The binder covers a lysine-rich surface of strands and adjoining loops on a TIGR04076 family protein from a candidate division WOR-3 bacterium. All structures and binding effects described here are computed, and none has been measured.

Target sequence: MVGKKVLITVYKQKGKCAAKHKKGQKFIYKRTLPKICPSAWNSIYPYVRVLSFGGNLPWEKEGEAYIACPDHKNPVVFKLTRIERKNR

Starting minibinder, 89 residues: SRRRQIRRLMRRFVRNFARENRGNAEVRRLARRHIRQLRRARSLDDLFDILIEANASLAPYAKSDEFFRDFDRLVARPEVKDAYDDYLQ

Modelled complex:
Amino acid sequence: MVGKKVLITVYKQKGKCAAKHKKGQKFIYKRTLPKICPSAWNSIYPYVRVLSFGGNLPWEKEGEAYIACPDHKNPVVFKLTRIERKNR
Amino acid sequence: SRRRQIRRLMRRFVRNFARENRGNAEVRRLARRHIRQLRRARSLDDLFDILIEANASLAPYAKSDEFFRDFDRLVARPEVKDAYDDYLQ
């Protein structure tokens, strides 16, 4: 089973992120793990997988999710967006 | 072709950031790698994958929001926007 790509965008960032994530930084999830802060990845990965396989969160727009990293002092909020690819 | 024009604009985006940060060897190395990747890409999908990778890798070196505004202006250009919107679907 092949999942869809998921665009991961740093939507909000407060304080001083140790991984230096900044608002507007973007990553793509396909076959390999993106180079995101490991703690942030641990928090967002289940939702990335849900979106990648066509699932949606009932409180979000279809194909989207907003998930914060676990750092309460220097939080980063990521916006996840499923990419619905056509064969080209 | 549209693909060649989009590739050229993406290379310019990476080169401009490298020029603005020419004192940073890591930025120069990343930029050269991304320009090489853009040169070798065979599809619009591959070009946009590489552009996103470049955004991820270069963003930590941005000194201001200008880098992100430049990215947004690039993907909003008339020559690029329809292809980028299609890539995101």

The binder's third helix lies along the target strand containing G24 to F27. Its fourth helix meets the same strand and the preceding loop, while its fifth helix and tail reach the target's C-terminal region. Each round mutates the baseline, meaning the best design so far, and is judged against it.

## Round 1: I52M and A56P

Both mutations fall in helix 3, where I52 rests against target L7, K26 and F27, and A56 touches target F27 and hydrogen-bonds through its backbone to Q25. Predicted binding is far weaker, and no reliable complex emerges. Proline probably distorts the helix, although its effect cannot be separated from that of methionine.

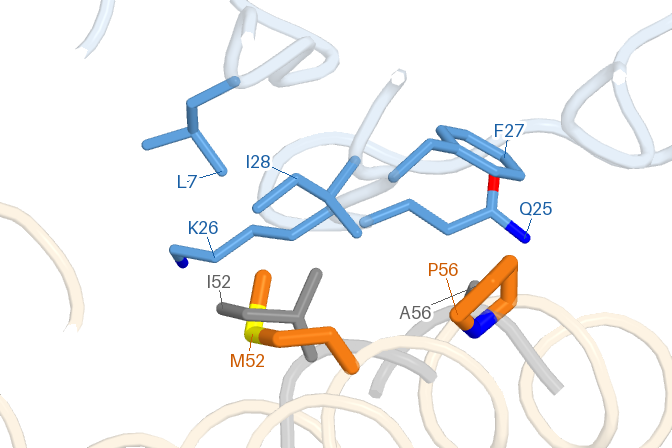
I52M and A56P, with old side chains in gray, new ones in orange, and target L7 and Q25 to I28 in blue. The close-ups each come from a single predicted structure, whose polar contacts are dashed; the description keeps to bonds found in a majority of the models.

## Round 2: D45E and A59Q

In the same helix, D45 has no steady partner, and A59 lies against target Q25. The calculation strongly disfavors the pair and cannot place the binder with confidence. Glutamine may crowd a space suited to alanine, but either mutation could be responsible.

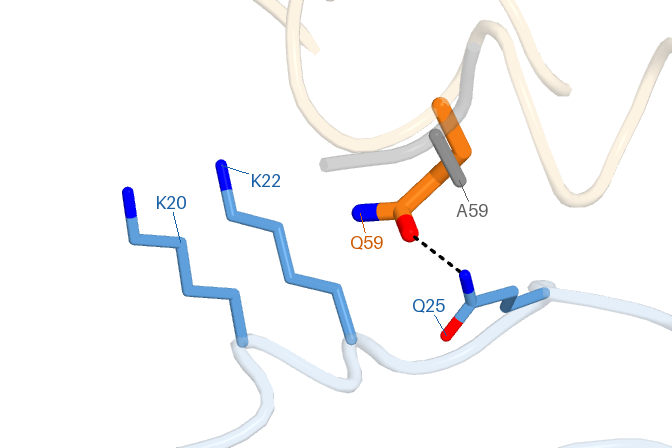
A59Q beside target K20, K22 and Q25.

## Round 3: A62Q

Binder A62, in the loop after helix 3, hydrogen-bonds through its backbone to target K22. The variant comes out behind in the prediction. Q62 bonds to the backbone of target K23 instead, apparently a poor exchange for the original contact.

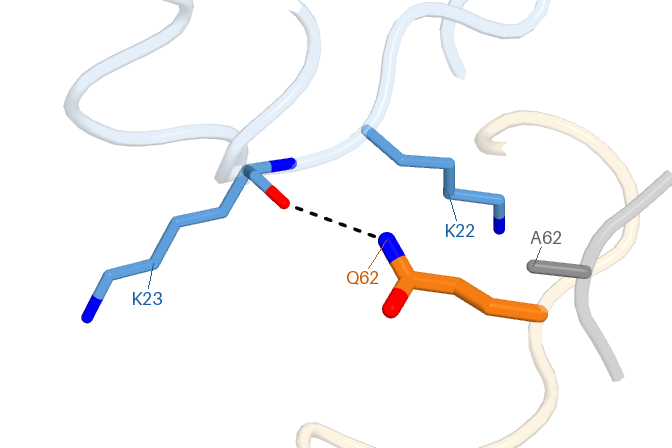
A62Q with target K22 and K23.

## Round 4: F68H

From helix 4, F68 presses against target K22 and G24. With histidine, predicted affinity is much lower, and the binder has no well-defined position. The smaller, more polar ring probably makes a poorer cover for the glycine and the lysine's hydrocarbon stem.

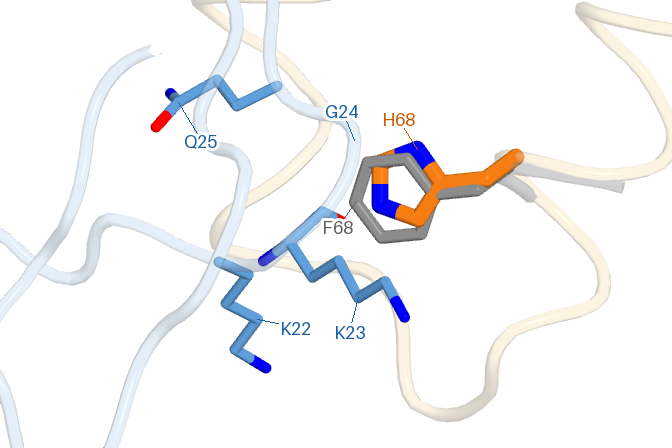
F68H facing target K22 to Q25.

## Round 5: D49Q and N55H

On helix 3, D49 forms salt bridges with target K5 and K30. Binder N55 lies against target Q25 and K26 and hydrogen-bonds to the backbone of G24 and K26. The double mutant is predicted to bind far more weakly, with no dependable arrangement. Lost charge pairing and disrupted bonds to the strand are both plausible causes.

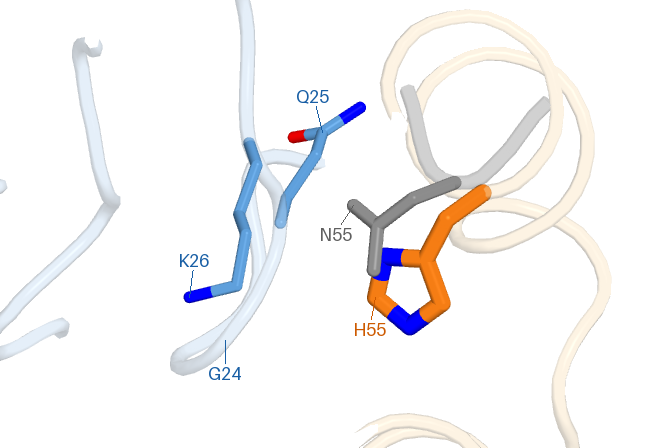
N55H, overlaid on the baseline complex, with target G24, Q25 and K26.

## Round 6: L88I

L88, in binder helix 5, only grazes target L7, R82, I83 and E84. Predicted binding is essentially unchanged, so the baseline stays. Isoleucine brushes the same residues except E84, suggesting that branching matters little at this loose contact.

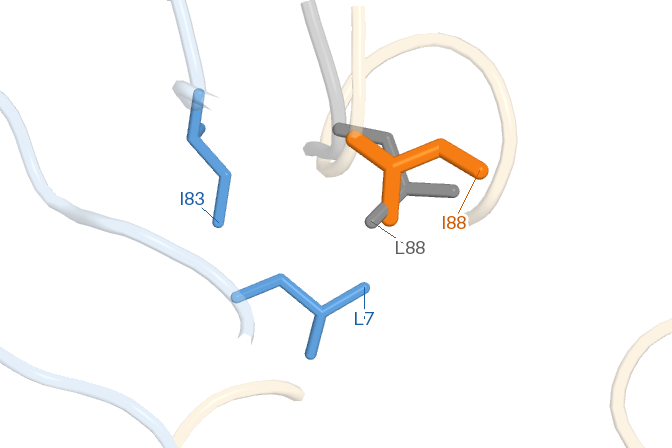
L88I near target L7 and I83.

## Round 7: F68Y

This mutation adds a hydroxyl to the helix 4 ring that covers target K22 and G24. It falls far behind in the prediction, leaving no trustworthy model of the complex. The hydroxyl may lack room or a hydrogen-bonding partner.

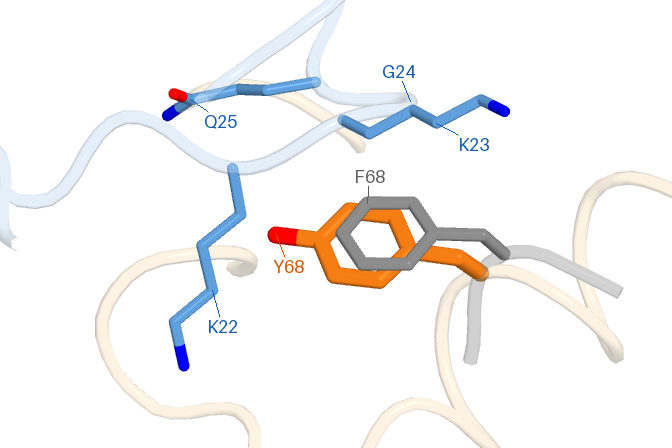
F68Y alongside target K22 to Q25.

## Round 8: P60F

Near the end of helix 3, P60 touches target K20 and makes a backbone hydrogen bond to K22. Predicted binding is stronger, and P60F enters the baseline.

F60 lies against target K20, H21 and Q25. Elsewhere, binder A56 gains a backbone-to-backbone hydrogen bond with target K26, the backbone of binder A59 bonds to target K22, and binder F68 reaches target Q25. The broad ring probably covers this loop better, and removing proline may also let the helix settle along the strand.

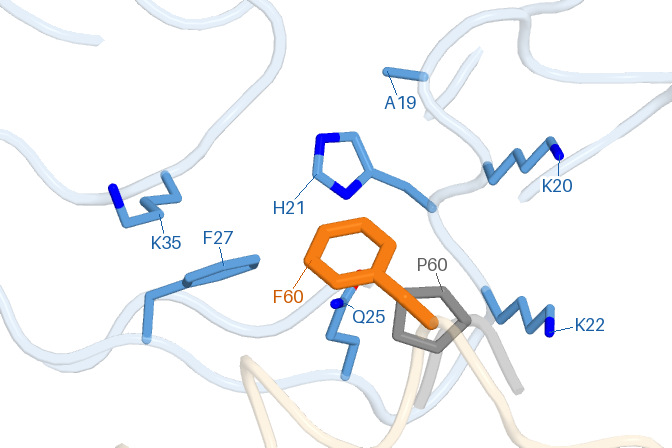
P60F among target residues including K20, H21, K22 and Q25.

## Round 9: A56P

Binder A56 now hydrogen-bonds through its backbone to target Q25 and K26 while touching F27. Proline alone makes predicted affinity much lower, and no convincing complex forms. Its ring and missing amide hydrogen likely disturb the helix where it closely approaches the strand.

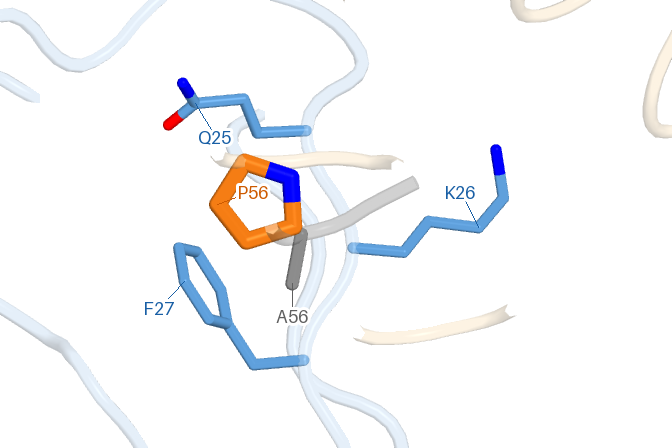
A56P next to target Q25, K26 and F27.

## Round 10: F68Q

In the current baseline, binder F68 contacts target K22, G24 and Q25. Glutamine is heavily disfavored by the calculation, and the binder's placement becomes uncertain. A flexible polar amide seems unable to replace a flat nonpolar face.

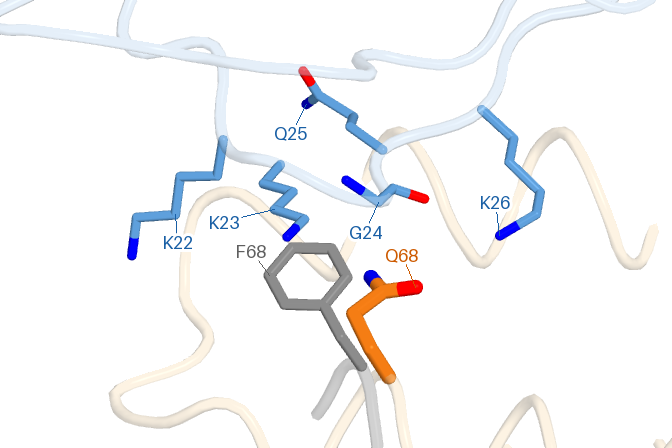
F68Q with target K22 to K26.

## Round 11: D49Q and F68E

These mutations replace the binder aspartate paired with target K5 and K30 and the ring lying over target K22, G24 and Q25. Predicted binding is far weaker, with no credible bound structure. Nearby lysines apparently do not make glutamate a substitute for the ring, though D49Q may share the blame.

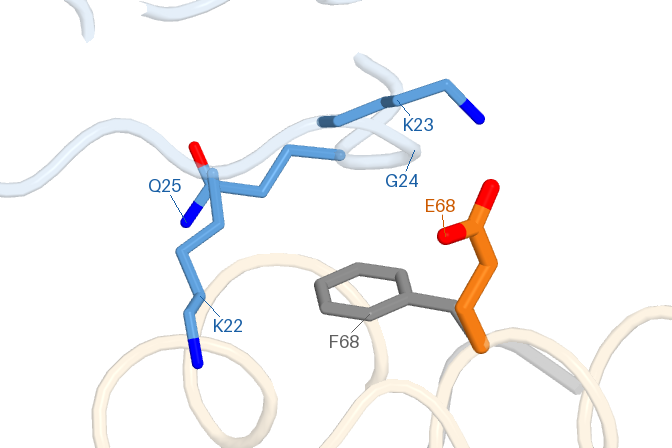
F68E opposite target K22 to Q25.

## Round 12: F68Y

Tyrosine again replaces binder F68, now with F60 present and the old ring touching target Q25 as well as K22 and G24. The variant is predicted to bind much more weakly and finds no clear seat on the target. Aromaticity alone appears insufficient, since every replacement tried here adds polarity and fares badly.

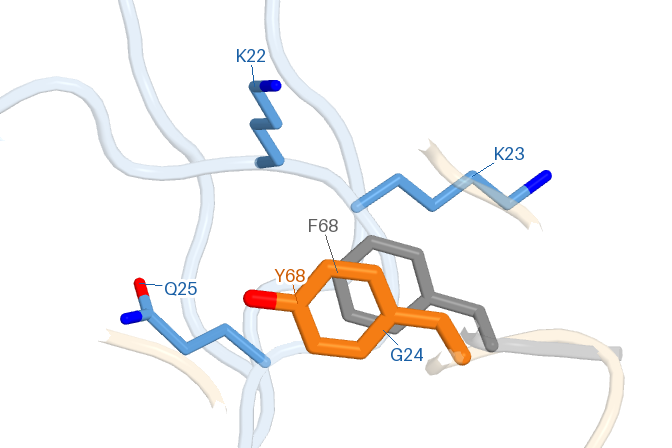
F68Y beside target K22, K23, G24 and Q25.

## Round 13: Q89R

The binder's last residue, Q89, forms backbone-to-backbone hydrogen bonds with target E84 and R85. The prediction is about level, and the baseline is retained. R89 keeps only the bond to E84. Because these contacts use the main chain, side-chain identity may matter little.

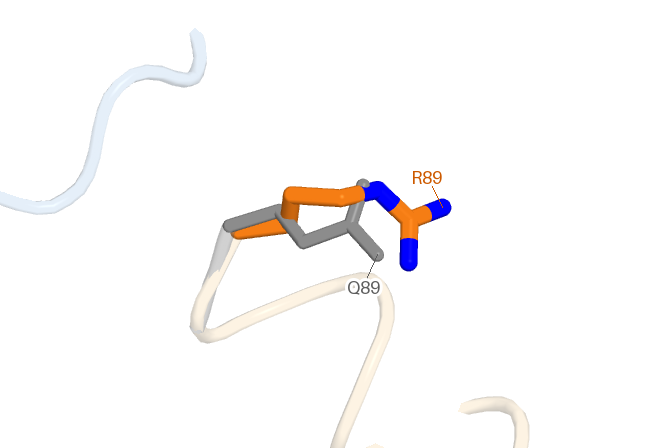
Q89R, with no target residue near enough to be drawn.

## Round 14: K63G and D86W

Binder K63 sits in a loop without a lasting target contact. D86 in helix 5, which pairs with target R88 in the starting design, now only skims target R85. The pair comes out ahead in the prediction, and both mutations are carried forward.

Neither new residue holds a steady contact, although binder D45 gains a salt bridge with target K5. The local contacts do not explain the gain. Glycine might relax the loop or ease repulsion from the basic surface, but neither mutation is tested alone.

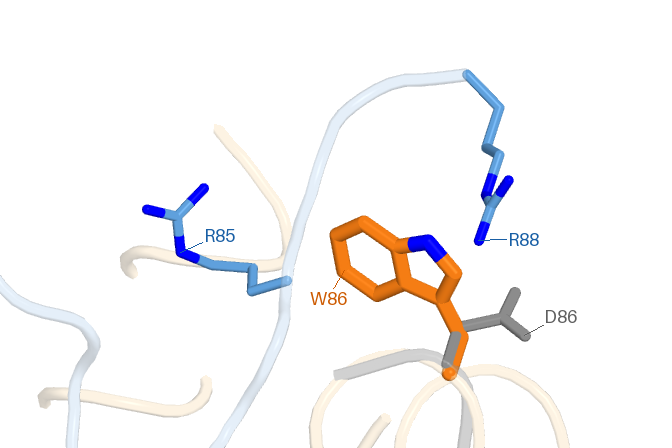
D86W with target R85 and R88.

## Round 15: I52R

Binder I52 nestles among target L7, K26, F27 and I28. Predicted affinity is far lower with arginine, and the complex cannot be modelled reliably. A long, positively charged side chain probably suits neither this largely nonpolar patch nor the lysines around it.

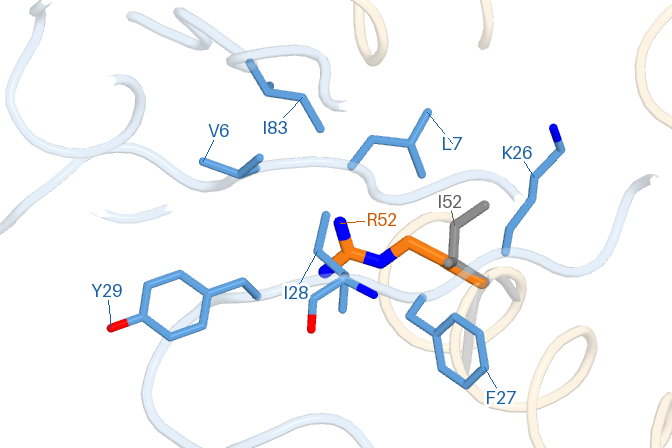
I52R, overlaid on the baseline complex, with target residues including L7, K26, F27 and I28.

## Round 16: F60S

The ring of binder F60 spans target K20, H21 and Q25. Serine is disfavored by the calculation and makes only glancing contact with target A19, K20, K22 and Q25. Since serine also lacks proline's constraint, the ring itself likely contributes to the benefit of P60F.

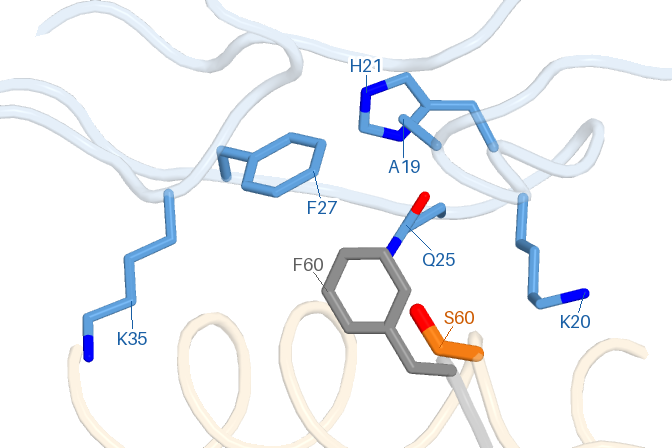
F60S amid target residues including A19, K20, H21 and Q25.

## Round 17: A56H

Binder A56 sits against target F27, with its backbone bonded to Q25 and K26. Histidine makes predicted binding much weaker. H56 keeps the bond to target Q25, touches Q25, F27, P34 and K35, and bonds to the K35 backbone, but the backbone bond to K26 is lost. Its bulk probably prevents a close fit that is worth more than the added contacts.

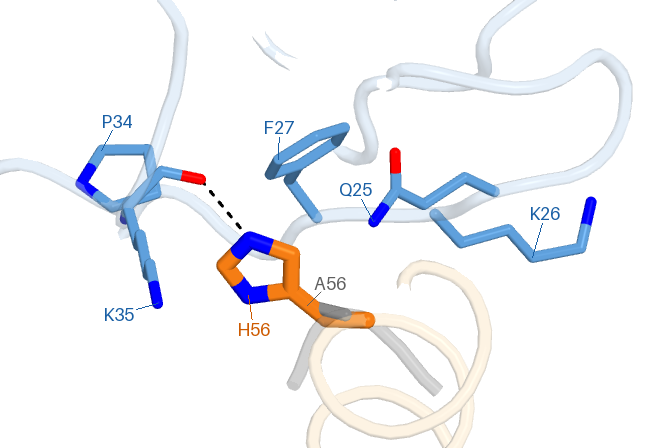
A56H with target Q25, K26, F27, P34 and K35.

## The resulting design

The best design overall carries P60F, K63G and D86W, and is predicted to bind far more tightly than the starting one.

Final sequence: SRRRQIRRLMRRFVRNFARENRGNAEVRRLARRHIRQLRRARSLDDLFDILIEANASLAFYAGSDEFFRDFDRLVARPEVKDAYDWYLQ

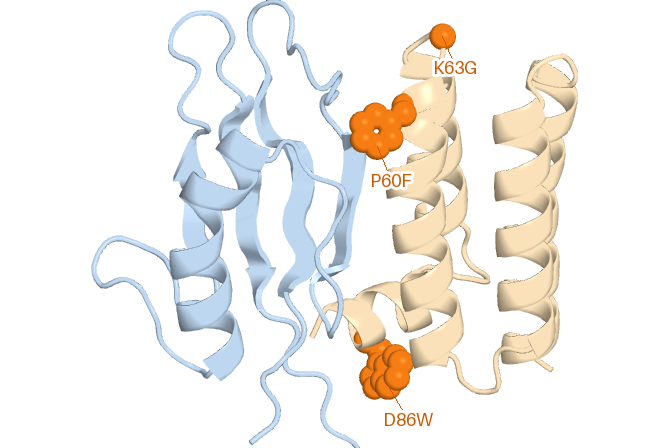
The whole final complex, with the target in pale blue, the binder in pale orange and the mutated side chains as orange spheres.

The predictions favor a binder helix held close to the target strand from G24 to I28. On that helix they prefer nonpolar I52, small A56 and a broad ring at position 60, supported from helix 4 by phenylalanine at 68. Small A59, the hydrogen-bonding amide of N55 and acidic D49 also seem worth keeping, although each is altered only in a double mutant. In the final model, binder D49 pairs with target K5 and K30, and binder D45 with target K5 and R85. Binder F71 and Y87, both untested, rest on target K26 and I83 respectively.

The calculations argue against proline or bulk at binder position 56, arginine at 52, serine at 60, glutamine at 62 and added polarity at 68, even a single hydroxyl. Binder positions 88 and 89 tolerate the substitutions tried. Overall, the predictions favor snug nonpolar contacts and intact backbone hydrogen bonds along the strand, with acidic residues meeting the target's positive charges at the rim.